The target is a transglutaminase-like domain-containing protein from Pseudomonas.

Target sequence: MAHELHQLLSVYEAAPVECDGFVRLAHTALVNAGIQHRCLFGRVSSSDGATVSPVHLWIELEDGSLVDYRARMWLGEVTTVPHGIFNPADFPEWRYEGVQVDVPVASSALVAILTAPMPVFA

Starting minibinder: NVEPIIYDERFAEFIRALRRLADENDKNPESIRKHVKKLFEDSGVDKDFEFILMQYLMYYVQQRRRRRRR

All structures and binding changes here are computational predictions, not measurements.

Binder R16, in helix 2, lies against target F121 and A122. What does the swap R16->W do?

Prediction: A large loss, and the mutant cannot be placed reliably on the target. A rigid indole may fit this end of the target chain less well than a flexible, charged arginine. The starting design remains the parent sequence, on which the next mutant is built.

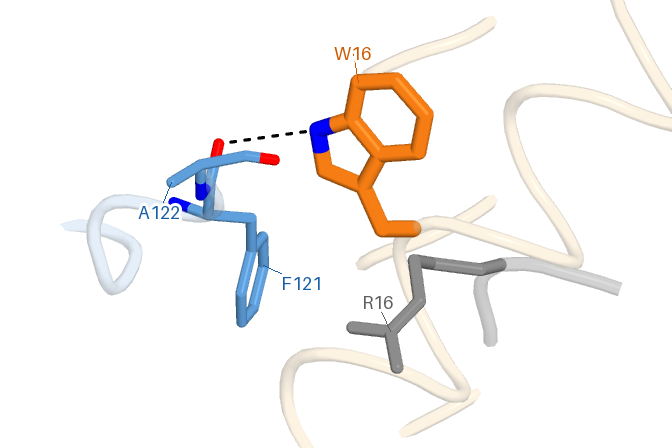
R16->W beside target F121 and A122, with the old side chain gray, the new one orange and target residues blue. Only one of the repeated predictions is pictured each time, with dashes for its possible hydrogen bonds; the text goes by what most predictions agree on, which may be fewer bonds.

In helix 3, binder E30 forms a salt bridge with target R43 and touches target P54. How does E30->D fare?

Prediction: It is expected to enhance affinity. D30 keeps both contacts and adds a hydrogen bond to the backbone of target V55. Binder P29 now meets target P54, while binder Q62 trades its contacts with target E18 for a hydrogen bond to the target M73 backbone. The shorter acid may let the helix sit closer. D30 joins the parent sequence.

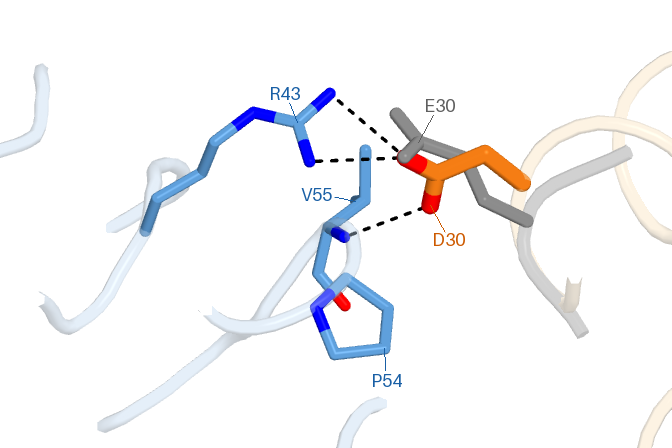
E30->D with target R43, P54 and V55.

In binder helix 4, F51 rests on target D20, G21, R24 and L114; Y59 covers target P16, V17, M73 and M118; and Q62 meets target M73 and W74. What happens with F51->L, Y59->S and Q62->M together?

Prediction: The mutant ranks far worse, with no dependable binding arrangement. Removing both aromatic rings probably costs much of the helix's packing, though no single swap can be blamed.

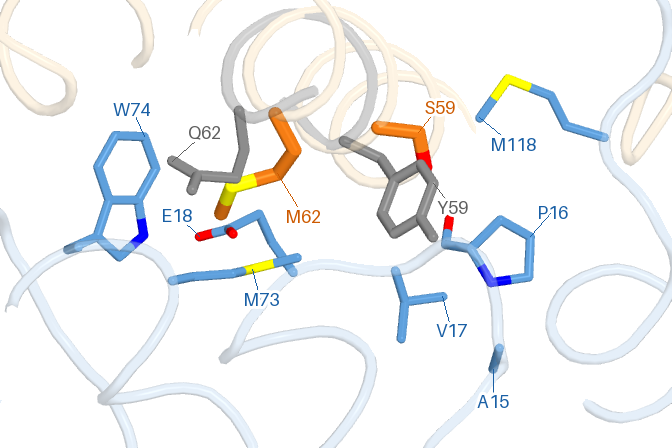
Y59->S and Q62->M, overlaid on the parent's pose, near target P16, V17, M73, W74 and M118.

Binder R33 makes salt bridges to target E18 and D20. What is the effect of R33->K?

Prediction: The swap is expected to reduce affinity. Lysine keeps the positive charge but loses the salt bridges, only grazing target E18, C19 and V55. Spanning both acids likely takes arginine's longer reach and broad guanidinium group.

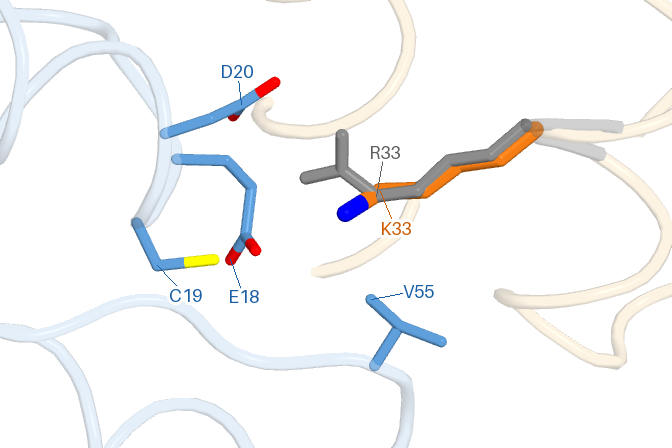
R33->K with target E18, C19, D20 and V55.

The ring of binder F51 sits against target D20, G21, R24 and L114. What does F51->L do on its own?

Prediction: It is predicted to be very harmful, leaving the binder's position uncertain. Leucine is hydrophobic too, so size and shape probably matter: a flat ring can cover the surface over a glycine in a way that a smaller, branched side chain cannot.

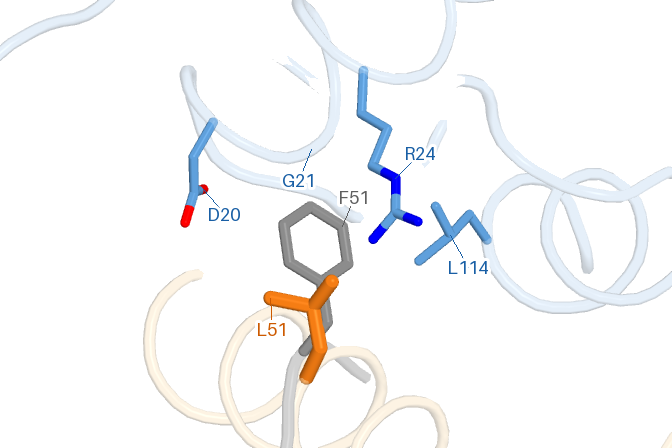
F51->L with target D20, G21, R24 and L114.

Binder R19, in helix 2, leans on target F121. How does R19->L compare?

Prediction: It ranks far worse. L19 makes no lasting contact with the target. Although leucine might seem a natural partner for phenylalanine, it may be too short here, and it lacks the positive charge that can attract the face of an aromatic ring.

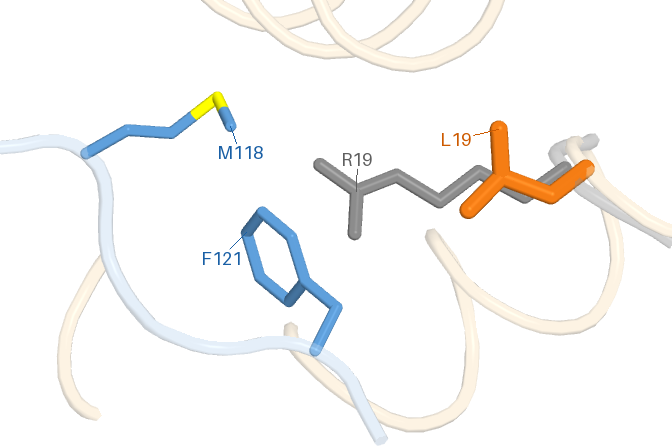
R19->L near target M118 and F121.

Binder I15 touches target F121, and binder R33 pairs with target E18 and D20. Binder Q55 nestles against target V17, G21 and L114, hydrogen bonding to D20 and the backbone of E18 and G21. What follows from I15->V, R33->N and Q55->A?

Prediction: A large loss is predicted, and no convincing complex emerges. Asparagine has no charge and alanine's side chain cannot hydrogen bond, so the polar network around target E18 and D20 plausibly unravels. The share due to each swap is unknown.

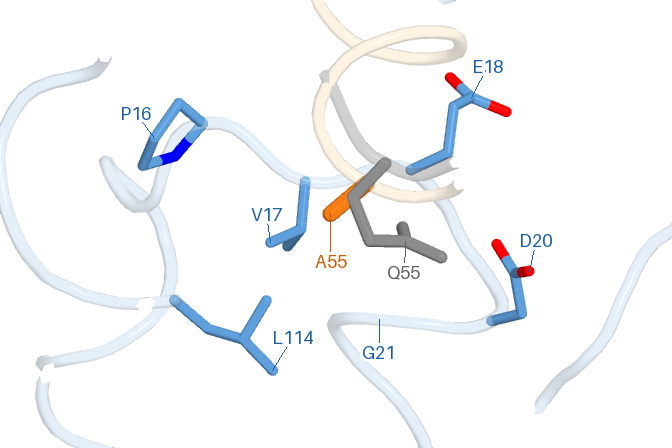
Q55->A, overlaid on the parent's pose, near target V17, E18, D20, G21 and L114.

Binder D48, in helix 4, forms a salt bridge with target R24 and touches target L110. Where does D48->I rank?

Prediction: Far worse than the parent sequence, with no reliable placement. Isoleucine could in principle suit target L110, but it cannot balance the charge of R24, which suggests that the salt bridge is the more valuable contact.

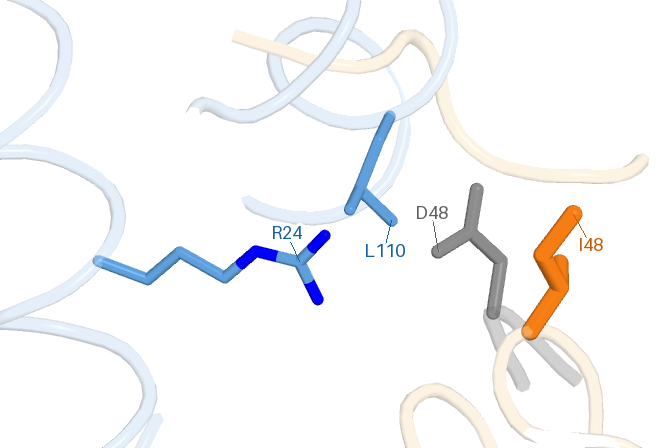
D48->I, overlaid on the parent's pose, with target R24 and L110.

Binder F11 contacts target F121, binder P29 contacts target P54 and W74, and binder R33 bridges target E18 and D20. What comes of F11->V, P29->F and R33->H?

Prediction: Together they are expected to reduce affinity sharply. None of the new residues holds a steady contact. Binder Q62 regains target E18, but binder Y7 leaves target P119 and binder D30 leaves target R43 and P54. The disturbance appears to spread beyond the swapped sites, without pointing to one cause.

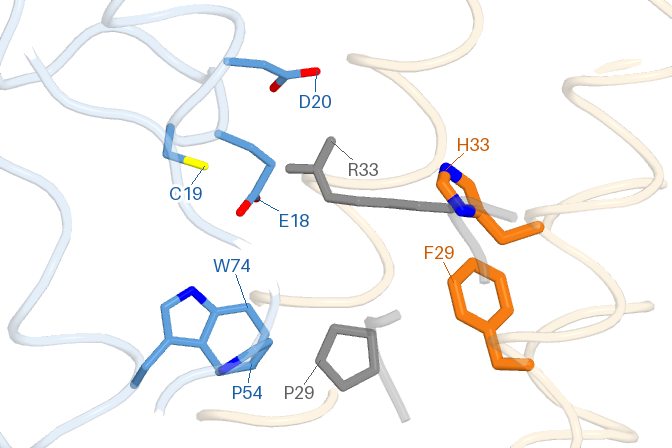
R33->H and P29->F with target E18, C19, D20, P54 and W74.

Binder V2 just brushes target I113, while binder A12 and I15 both meet target F121. How do V2->A, A12->Q and I15->V affect the design?

Prediction: They are predicted to be harmless, ranking about level with the parent sequence, and are not carried forward. Q12 and V15 still touch target F121, although binder F11 no longer does. This side of the contact seems tolerant, making I15->V a less likely cause of the earlier loss that included it.

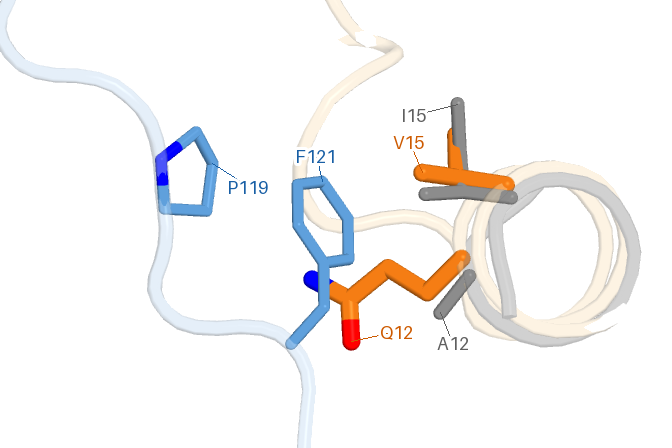
A12->Q and I15->V near target P119 and F121.

Binder V61 grazes target W74, and binder R65 rests on it. Binder Q62 touches target M73 and W74 and hydrogen bonds to the M73 backbone. What about V61->A, Q62->E and R65->L?

Prediction: The combination is predicted to be very harmful, and its bound position is unresolved. Adding an acid and removing a positive charge may be unfavorable near target E18 and E77, though altered packing around target W74 could also contribute.

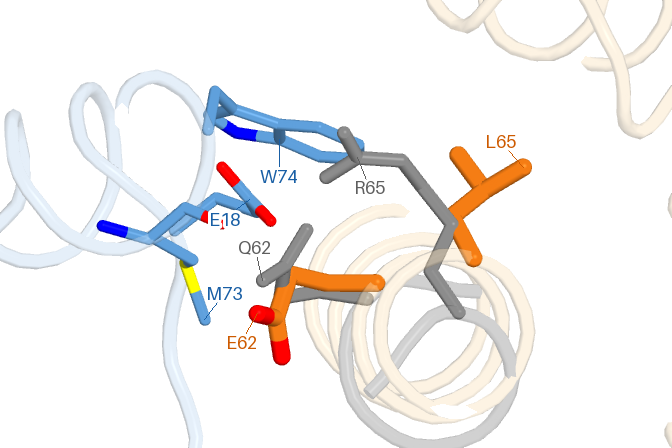
Q62->E and R65->L with target E18, M73 and W74.

Binder R19 and R65 lie on target F121 and W74 respectively, and binder Q55 hydrogen bonds to target E18, D20 and G21. How does a mutant with R19->E, Q55->D and R65->Q fare?

Prediction: It ranks far worse and yields no trustworthy complex. Every swap makes the binder more negative, and an aspartate at position 55 could be repelled by target D20. That explanation is plausible, but the effects cannot be separated.

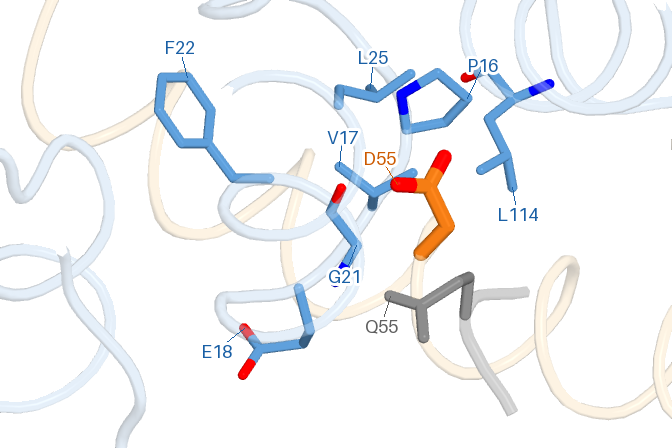
Q55->D, overlaid on the parent's pose, near target V17, E18, G21 and L114.

Binder E3 and I5, in helix 1, have no steady target contact, while binder I15 touches target F121. What do E3->F, I5->L and I15->M do?

Prediction: They are predicted to be helpful, and all enter the parent sequence. F3 settles against target A109, L110 and I113. L5 makes no lasting contact, and M15 stays on target F121 while binder A12 loses touch with it. The new ring covering a hydrophobic target helix is an appealing explanation, but no mutant tests it alone.

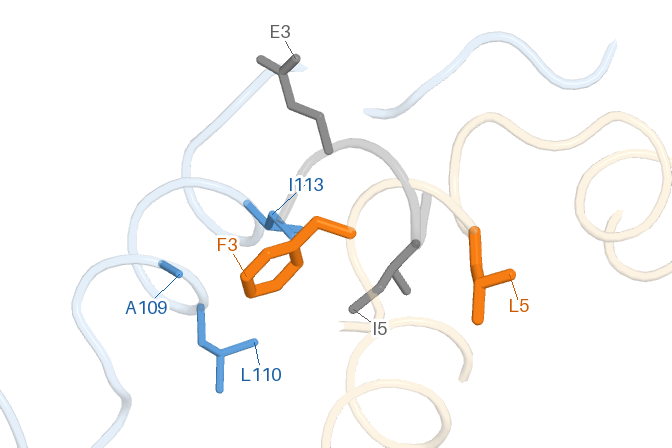
E3->F and I5->L with target A109, L110 and I113.

R70, the binder's C-terminal residue, has no regular partner on the target. What is the result of R70->M?

Prediction: Affinity is expected to stay about the same. M70 finds no partner either, and binder I6 loses its contact with target I113 at no evident cost. The chain end probably contributes little. The parent sequence keeps R70.

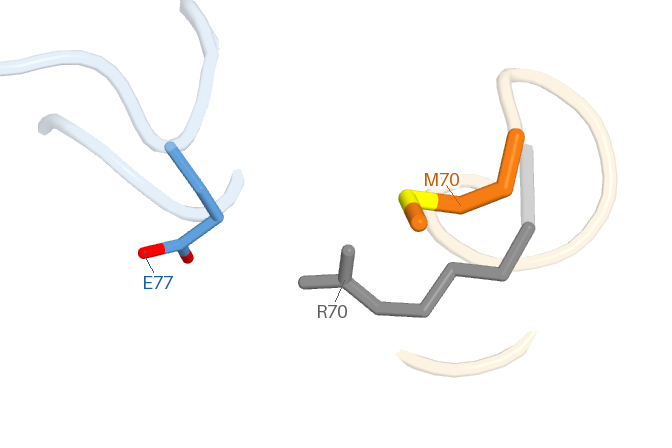
R70->M with target E77.

At the binder's other end, N1 also lacks a stable target contact. How does N1->S compare?

Prediction: The ranking is essentially unchanged, and the swap is not kept. S1 does not engage the target, so one small polar residue presumably serves as well as the other.

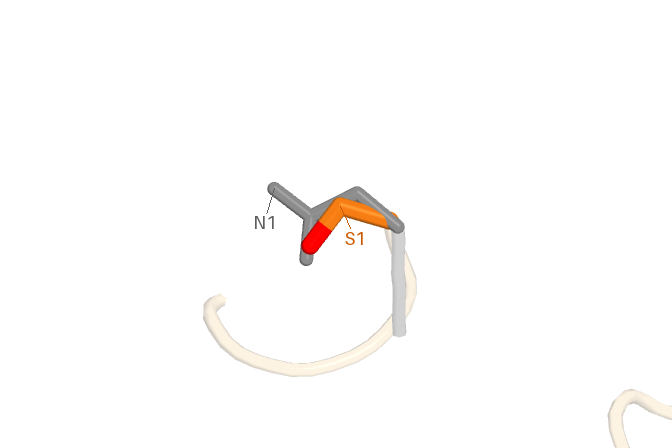
N1->S, with no target residue close enough to draw.

Binder V61, in helix 4, makes only glancing contact with target W74. What happens with V61->A alone?

Prediction: A large predicted loss. A61 has no steady contact. Binder D30 gains packing against target V55, but binder Y7, R16 and Y59 lose their packing against target P119, F121 and M118 respectively. The faint original contact does not explain so large an effect; valine may help position the binder's helices.

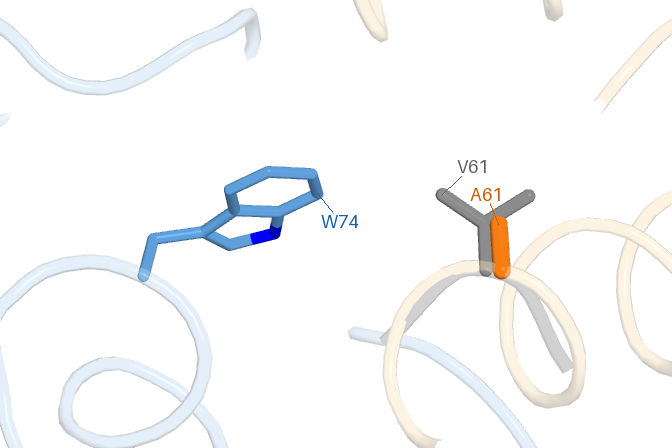
V61->A beside target W74.

Binder R19 still lies against the ring of target F121. What does R19->K do?

Prediction: It ranks worse. K19 hydrogen bonds to the backbone of target F121 instead of packing against that residue, while binder Y7 loses target P119 and binder Y59 loses target M118. As leucine also fell short, neither charge nor hydrophobicity alone seems enough. Arginine's length and flat tip may be what suits this site.

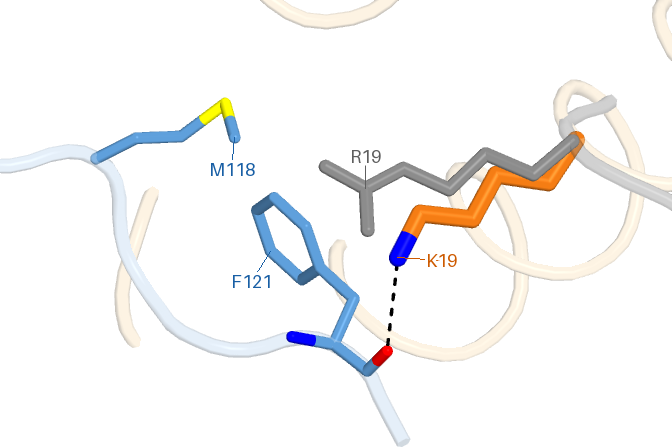
R19->K near target M118 and F121.

Binder Q63, in helix 4, only skims target M73. What is the effect of Q63->S?

Prediction: It is predicted to be harmless but brings no gain, so Q63 stays. Serine makes no persistent target contact, suggesting that the light touch on target M73 adds little.

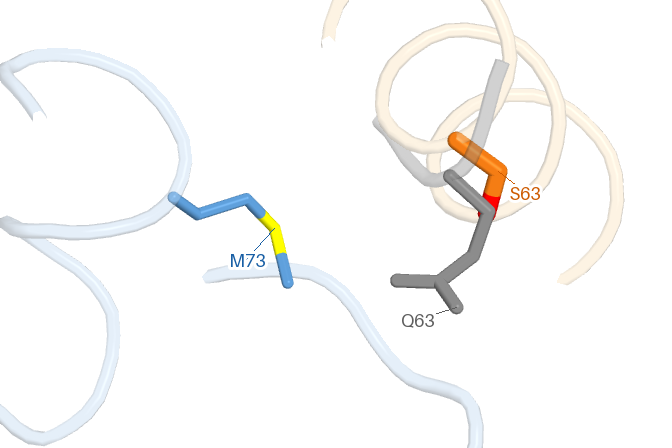
Q63->S beside target M73.

The best design carries E3->F, I5->L, I15->M and E30->D. It ranks far better than the start, and its interface is predicted with confidence.

Final sequence: NVFPLIYDERFAEFMRALRRLADENDKNPDSIRKHVKKLFEDSGVDKDFEFILMQYLMYYVQQRRRRRRR

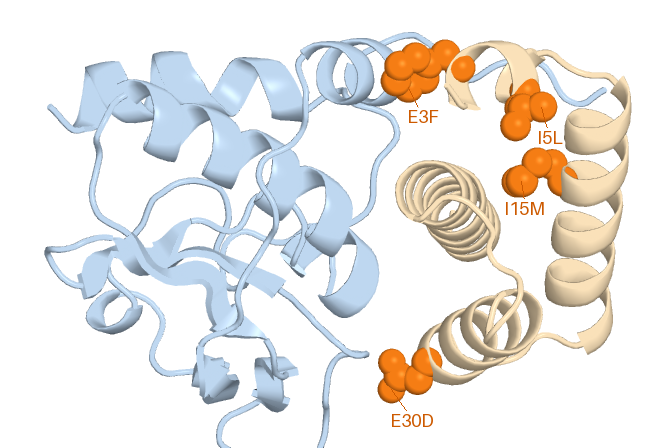
The final complex, with the target pale blue, the binder pale orange and the side chains that differ from the start as orange spheres.

For this target, the predictions favor an interface built around binder helix 4. It needs an aromatic ring at position 51 over target G21 and L114, and an acid at 48 facing target R24. V61 is worth keeping despite its slight contact. The hydrogen bonds of binder Q55 and the broad packing of binder Y59 also look important, though both were changed only alongside other residues.

On binder helix 3, the predictions favor arginine at 33 for target E18 and D20, and the shorter acid, aspartate, at 30 for target R43. On helix 2, they favor arginines at 16 and 19 around target F121, while position 15 appears to accept several hydrophobic side chains. Phenylalanine at binder position 3 extends the interface onto target A109, L110 and I113 as part of a favorable set of swaps.

The changes to avoid, by these predictions, are shrinking binder F51 or V61, replacing binder R16, R19 or D48 with hydrophobic residues, and treating lysine as equivalent to arginine at 19 or 33. New acids near target E18 and D20 also look risky, on less direct evidence. Binder positions 1, 63 and 70 tolerate the swaps tried, with no predicted benefit.